Student: The target is flavodoxin from Clostridium: MNSLVVFSSLTGNTEKIARIIYENIPFKKDIFNASENFNLNSYDLIGIGYWVNKGTCDDKIEEIISSLHNKKIILFGTLGAKDSGNYYESIKMRIETLVSKDNIILGHFLCQGKIDKRLTERYKEMLKKNPNDEHIVEQLKNHEEAKVHPNQDDMENAKKLVEDIFKKVN

The starting design is a 70-residue minibinder: SSKRFLKELADRLKAAKKSERESVLIEFADMMVDEGADDEEILEFIYDMYLAVKDGDRKRYRELLKELEQ

The predicted pose of the binder on its target:
């Protein structure tokens, strides 16, 4: 099964996960940044890595997903927000709706990643304007938690997802 | 994209009851917590609407909703 991993990564979070996914695919495989040139038609299995942008995958990955037909797909991504209730599941389900039904989704991984410090500084400025805002305070706590992600547990969970997908391929 | 995101927000707010507006705005503000915030103006606009709803400033809310639809 000829395999490709393609990822879009703004701050490097998704690239870290992409390389774990790539290392654990048990077939002939290539890896590209989404900005590079590659031919999707050459591959049977596509690992697709996005970063979350405004509640869905980034625009570059959305474009790639919309072009996929009759592929086996592994989805993976990163986002700055911590999981709260069903949030990660809702994001994964939304992104899966972008995949044409003639494809087979083998698995979908999502984990927290480091937030760009420019966003953190913007929230600090907003807090100065409204120092009692509970929502801004909670967001700054989220930013602090995100600093250590993706961590070793995230990477091990990504590895386990790929291993479980291919358990039946010996 | 920014345009699709803002249209979704406008549609959700117009469909929402008054009691739901605050939660809709927080939901969309939380979606701005991605790896990189390359649209800080959108984040600030959402918070301006949130504050208008929270403070009961109906005139300000209506003004901002009109801007959102443009």
């Amino acid at each position: 099964m000829n395999s490709l991993v393609v990822f879009s990564s703004l701050t490097g979070n998704t690239e870290k996960i992409a390389r774990i996914i790539y290392e654990n695919i048990p077939f002939k495989k290539d890896i590209f940044n989404a900005s590079e040139n590659f031919n999707l038609n050459s591959y049977d299995l596509i690992g697709i890595g996005y970063w979350v942008n405004k509640g869905t995958c980034d625009d570059k990955i959305e474009e790639i997903i919309s072009s996929l037909h009759n592929k086996k797909i592994i989805l993976f991504g990163t986002l700055g927000a911590k999981d709260s209730g069903n949030y990660y599941e809702s994001i994964k389900m939304r992104i899966e709706t972008l995949v044409s039904k003639d494809n087979i989704i083998l698995g979908h991984f999502l984990c927290q990643g480091k937030i760009d410090k420019r966003l953190t500084e913007r929230y600090k400025e907003m807090l100065k304007k409204n120092p009692n805002d509970e929502h801004i305070v909670e967001q700054l706590k989220n930013h602090e938690e995100a600093k250590v992600h993706p961590n070793q547990d995230d990477m091990e969970n990504a590895k386990k997802l790929v291993e479980d997908i291919f358990k039946k391929v010996n | 994209s920014s345009k699709r995101f803002l249209k979704e927000l406008a549609d959700r707010l117009k469909a929402a009851k008054k009691s739901e507006r605050e939660s809709v705005l927080i939901e969309f503000a939380d979606m701005m917590v991605d790896e990189g915030a390359d649209d800080e103006e959108i984040l600030e606009f959402i918070y301006d609407m949130y504050l208008a709803v929270k403070d009961g400033d109906r005139k300000r809310y209506r003004e901002l909703l009109k801007e959102l639809e443009q």

How does it sit?

Tutor: The structures and binding changes here are all computed predictions, not measurements. The binder's loop between helices 2 and 3 lies against target Trp51 and Lys54, with binder Glu35 hydrogen-bonding to target Thr11, Asn13 and Thr78. Helix 1 also meets target Lys54, helix 2 reaches target His135, and helix 3 runs along target Arg122, Tyr123 and Met126.

Student: Taking that as the template, is it correct to say that p.Ile26Glu/p.Asp34Phe outperforms it?

Tutor: No, it is predicted to underperform. Binder residue 26, in helix 2, still touches target His135, while loop residue 34 leaves target Trp51 for Arg118 and Leu119. With two swaps together, neither can take the blame alone.

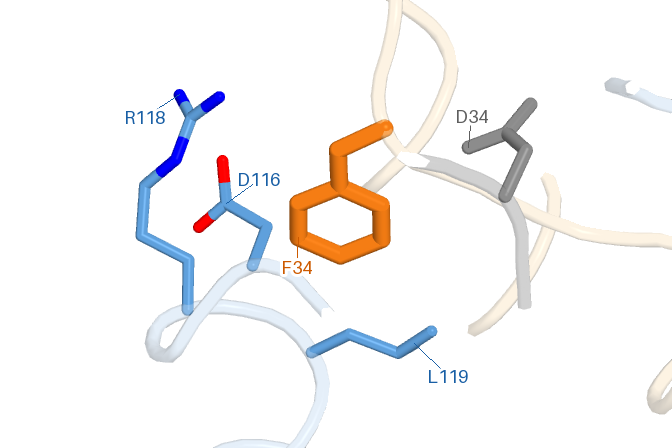
The p.Asp34Phe swap near target Asp116, Arg118 and Leu119, with the old side chain gray, the new one orange and target residues blue. Each close-up shows one of several predicted models, with close polar atoms joined by dashes; the description keeps to bonds found in a majority of the models.

Student: Would p.Asp34Trp outcompete the template for the target?

Tutor: Plausibly not; they are modelled as evenly matched, so the template stays. The large ring rests on target Asp116 and Arg118 instead of Trp51, perhaps an even trade.

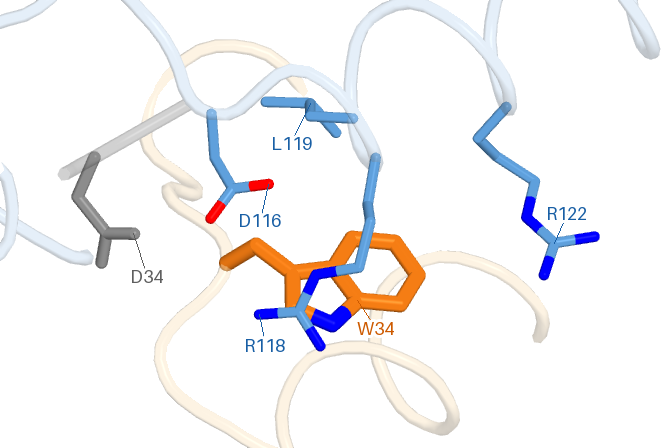
The p.Asp34Trp swap with target Asp116, Arg118, Leu119 and Arg122.

Student: Up, down or flat: how does p.Glu40Asp affect binding?

Tutor: Flat, by prediction, so it is not kept. The shorter acid in helix 3 only grazes target Arg122, suggesting that the original packing adds little here.

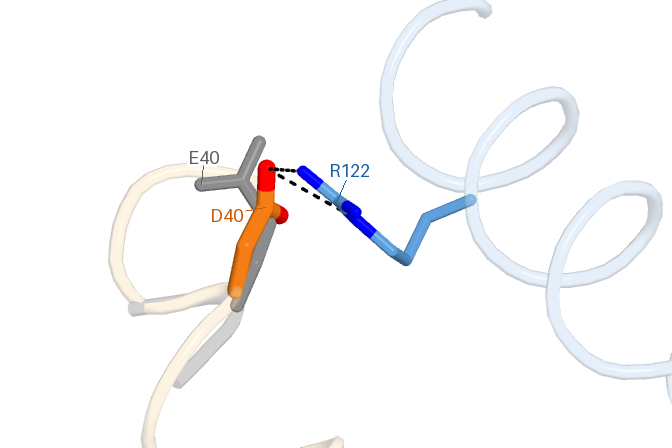
The p.Glu40Asp swap beside target Arg122.

Student: Should I expect p.Glu22Gln to boost binding?

Tutor: No, expect no real change, and the template stands. This removes a charge from helix 2, where neither side chain makes lasting contact with the target.

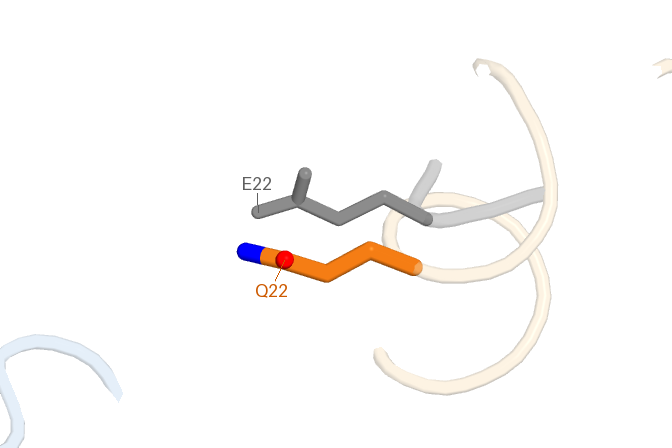
The p.Glu22Gln swap, with no target residue near enough to draw.

Student: Is it correct that p.Glu35Pro outperforms the template?

Tutor: Correct, it is predicted to, and it becomes the template. The binder shifts, giving up the glutamate's hydrogen bonds. Proline rests against target Asp116 and Arg118, with a backbone hydrogen bond to Arg122, while binder Val33 gains contact with target Trp51 and a backbone bond to target Asn53. Proline restricts the backbone, which may favor this new seating of the loop.

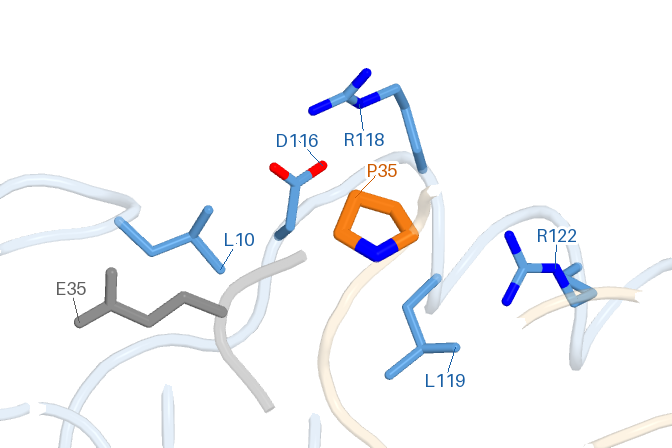
The p.Glu35Pro swap among target Leu10, Asp116, Arg118 and Arg122.

Student: Would p.Ile26Glu/p.Gly36Tyr outcompete this template?

Tutor: No, it is predicted to lose heavily. Binder Glu26 hardly reaches target His135. The loop's new tyrosine lies on target Leu10 and Trp51, but the binder moves and its Val33 leaves target Trp51 and Asn53. Either swap could be responsible.

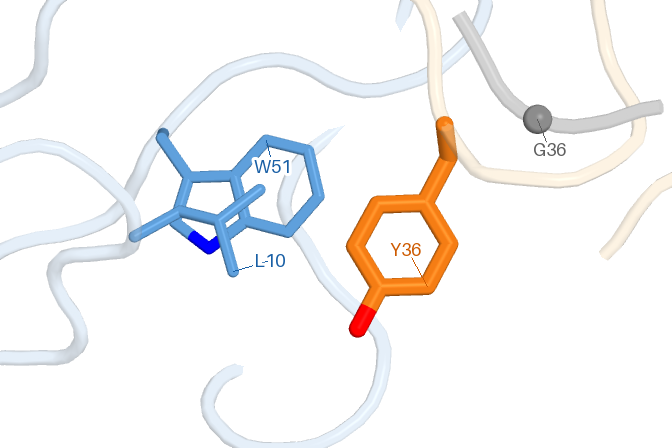
The p.Gly36Tyr swap beside target Leu10 and Trp51.

Student: Up, down or flat for p.Asp34Thr?

Tutor: Down, as computed. In this template, binder Asp34 makes a backbone hydrogen bond to target Asn53; threonine instead touches target Leu10 and Trp51, and binder Val33 loses that tryptophan. The starting design lacks this bond, which may be why it tolerates a swap here.

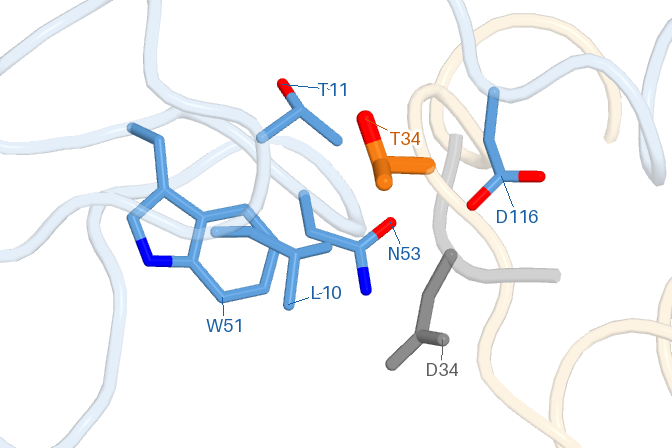
The p.Asp34Thr swap with target Leu10, Trp51 and Asn53.

Student: Should I expect a boost from p.Gly36Tyr alone?

Tutor: No, expect a decline. Glycine only brushes target Arg122, whereas tyrosine reaches target Leu10, but the binder again shifts and its Val33 loses target Trp51 and Asn53. The loop may need glycine's small size or backbone freedom.

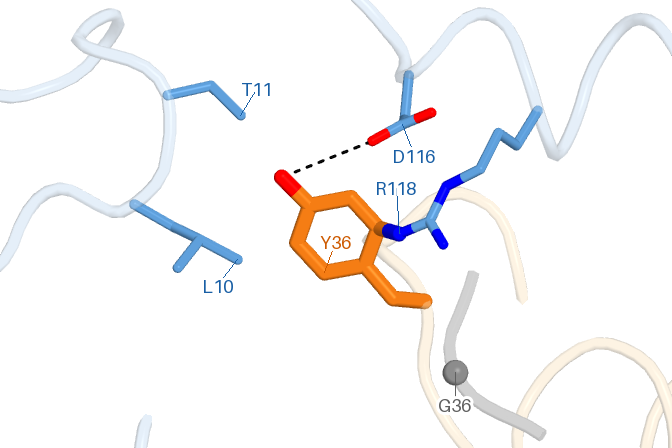
The p.Gly36Tyr swap with target Leu10, Thr11, Asp116 and Arg118.

Student: Is it fair to say that p.Ile26Glu/p.Pro35Glu outperforms the template?

Tutor: No, the mutant is predicted to underperform. Binder Glu26 stays against target His135, and the restored Glu35 recovers its bonds to target Thr11, Asn13 and Thr78. Meanwhile the pose changes, taking binder Val33 from target Trp51 and Asn53 to Ala81.

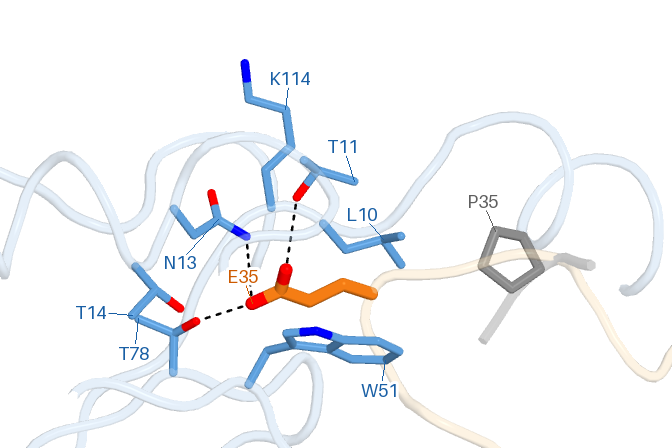
The p.Pro35Glu swap among target Thr11, Asn13, Trp51 and Thr78.

Student: Would p.Phe5Val outcompete the template?

Tutor: No, it is expected to lose by a wide margin. Both side chains touch target Lys54 from helix 1, but with valine the binder shifts, its Glu8 loses a salt bridge to target Arg94, and its Val33 loses the bond to target Asn53. The larger ring may brace the binder against the lysine's hydrocarbon stem.

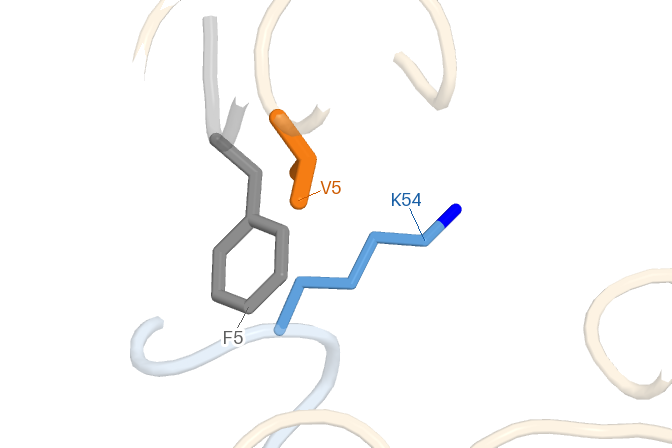
The p.Phe5Val swap beside target Lys54.

Student: Up, down or flat for p.Ile26Glu by itself?

Tutor: Sharply down, in the prediction. Contact with target His135 survives, yet the binder moves, with the same losses at its Glu8 and Val33. A branched, nonpolar side chain probably seats against the histidine ring better than a flexible acid that prefers water.

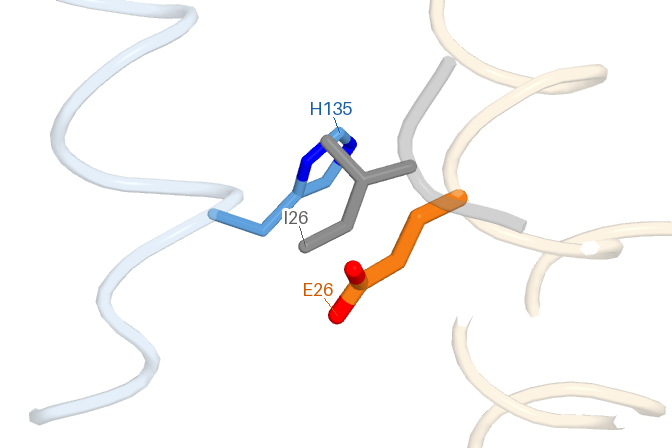
The p.Ile26Glu swap beside target His135.

Student: Should I expect p.Ile42Glu to boost binding?

Tutor: Yes, a boost is predicted, and the swap joins Pro35 in the template. The isoleucine in helix 3 has no stable target contact, whereas glutamate forms a salt bridge with target Lys54. Binder Ser2 also gains a hydrogen bond to that lysine. Pairing its positive charge plausibly explains the gain.

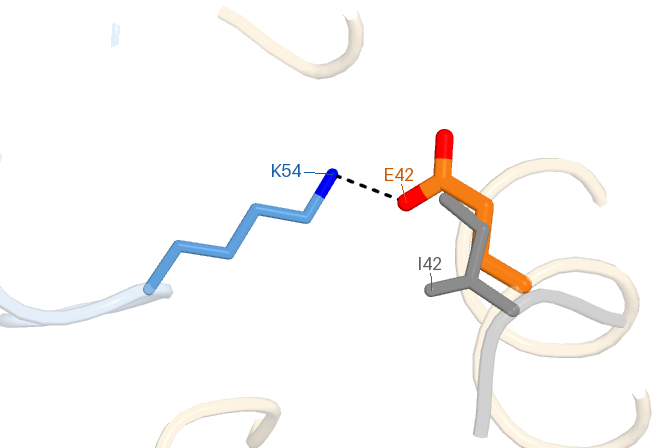
The p.Ile42Glu swap beside target Lys54.

Student: On this template, is it correct that p.Ile26Glu/p.Pro35Glu comes out ahead?

Tutor: No, it is computed to fall far behind. Binder Glu26 scarcely meets target His135, and Glu35 trades proline's packing on target Leu10, Asp116 and Arg118 for the polar site around target Asn13. The binder shifts, and its Asp30 loses a hydrogen bond to target His135.

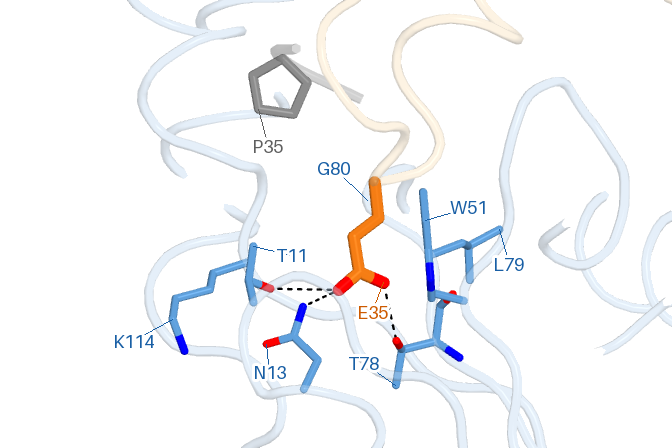
The p.Pro35Glu swap with target Thr11, Asn13, Trp51 and Thr78.

Student: Would p.Val33Thr/p.Pro35Glu outcompete the template?

Tutor: No, it is predicted to lose. Binder Glu35 again bonds to target Thr11, Asn13 and Thr78 as the pose changes. Loop residue 33 leaves target Trp51, Asn53 and Leu119 for Ala81 and Gln139, and binder Asp34 loses its bond to target Asn53.

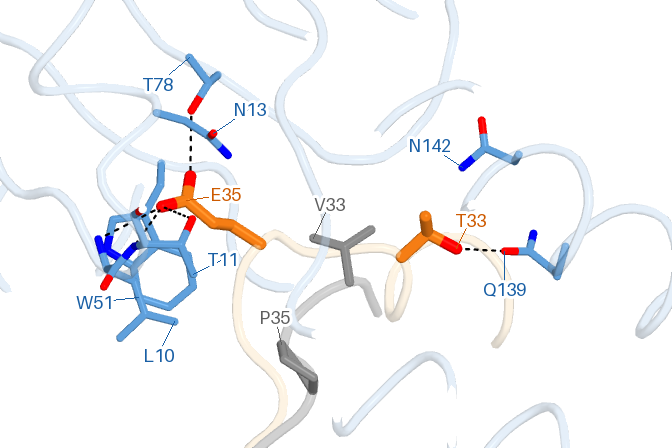
The p.Val33Thr/p.Pro35Glu swaps with target Thr11, Asn13, Trp51, Thr78 and Gln139.

Student: Up, down or flat for p.Val33Thr/p.Leu51Phe?

Tutor: Up, by prediction, and both swaps enter the template. Threonine resembles valine in shape but carries a hydroxyl: it keeps the backbone bond to target Asn53 and adds hydrogen bonds to that residue and the backbone of target Val52. In helix 3, phenylalanine keeps leucine's contact with target Asn130 and extends to Asp133 and Ile136. Either swap, or both, could supply the gain.

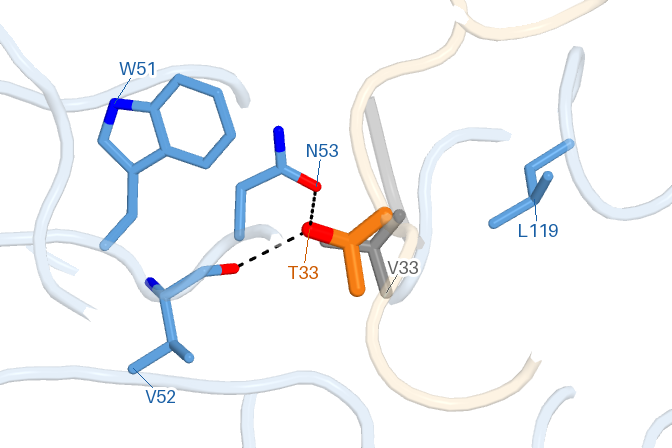
The p.Val33Thr swap among target Trp51, Val52, Asn53 and Leu119.

Student: Should I expect p.Pro35Glu alone to boost binding?

Tutor: No, expect a steep decline. Glutamate regains its bonds to target Thr11, Asn13 and Thr78, but the binder shifts and its Thr33 loses the bonds to target Val52 and Asn53. This suggests that proline's value lies in how it positions the neighboring loop residues.

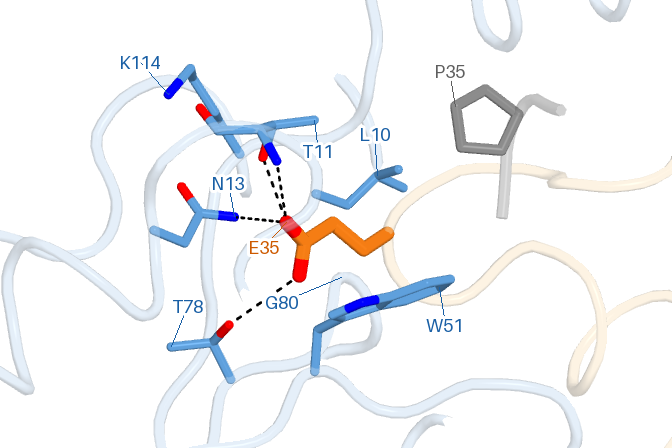
The p.Pro35Glu swap near target Leu10, Thr11, Asn13, Trp51 and Thr78.

Student: Which design is best overall?

Tutor: The mutant p.Val33Thr/p.Glu35Pro/p.Ile42Glu/p.Leu51Phe, which has a confidently modelled interface and is predicted to bind far better than the start: SSKRFLKELADRLKAAKKSERESVLIEFADMMTDPGADDEEELEFIYDMYFAVKDGDRKRYRELLKELEQ

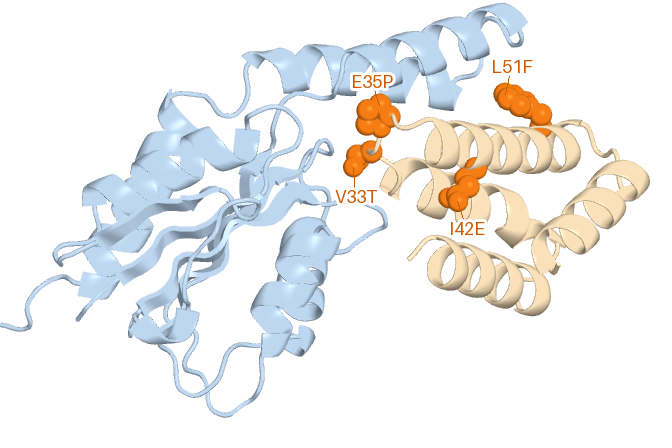
The final complex, with the target pale blue, the binder pale orange and side chains that differ from the start as orange spheres.

Student: So what does this target want from a binder?

Tutor: The predictions favor a loop seated along target Trp51 to Lys54, with proline at binder position 35, glycine at 36 and aspartate at 34. They also favor a small hydrogen-bonding threonine at 33 together with an aromatic ring at 51.

Target Lys54 is best surrounded, by nonpolar binder Phe5, Met31 and Met32 and by acidic Asp39 and Glu42. At target His135, the favored design offers nonpolar Ile26 and hydrogen-bonding Asp30. Its Leu43 and Tyr47 cover target Tyr123, and its own Lys54 pairs with target Asp133 and Glu134. Binder positions 22 and 40 appear to tolerate conservative swaps.

The predictions disfavor glutamate at binder position 26 or 35, valine at 5, threonine at 34 and tyrosine at 36. Each of these brings new contacts somewhere, but disturbs the loop's hold on target Trp51 or Asn53.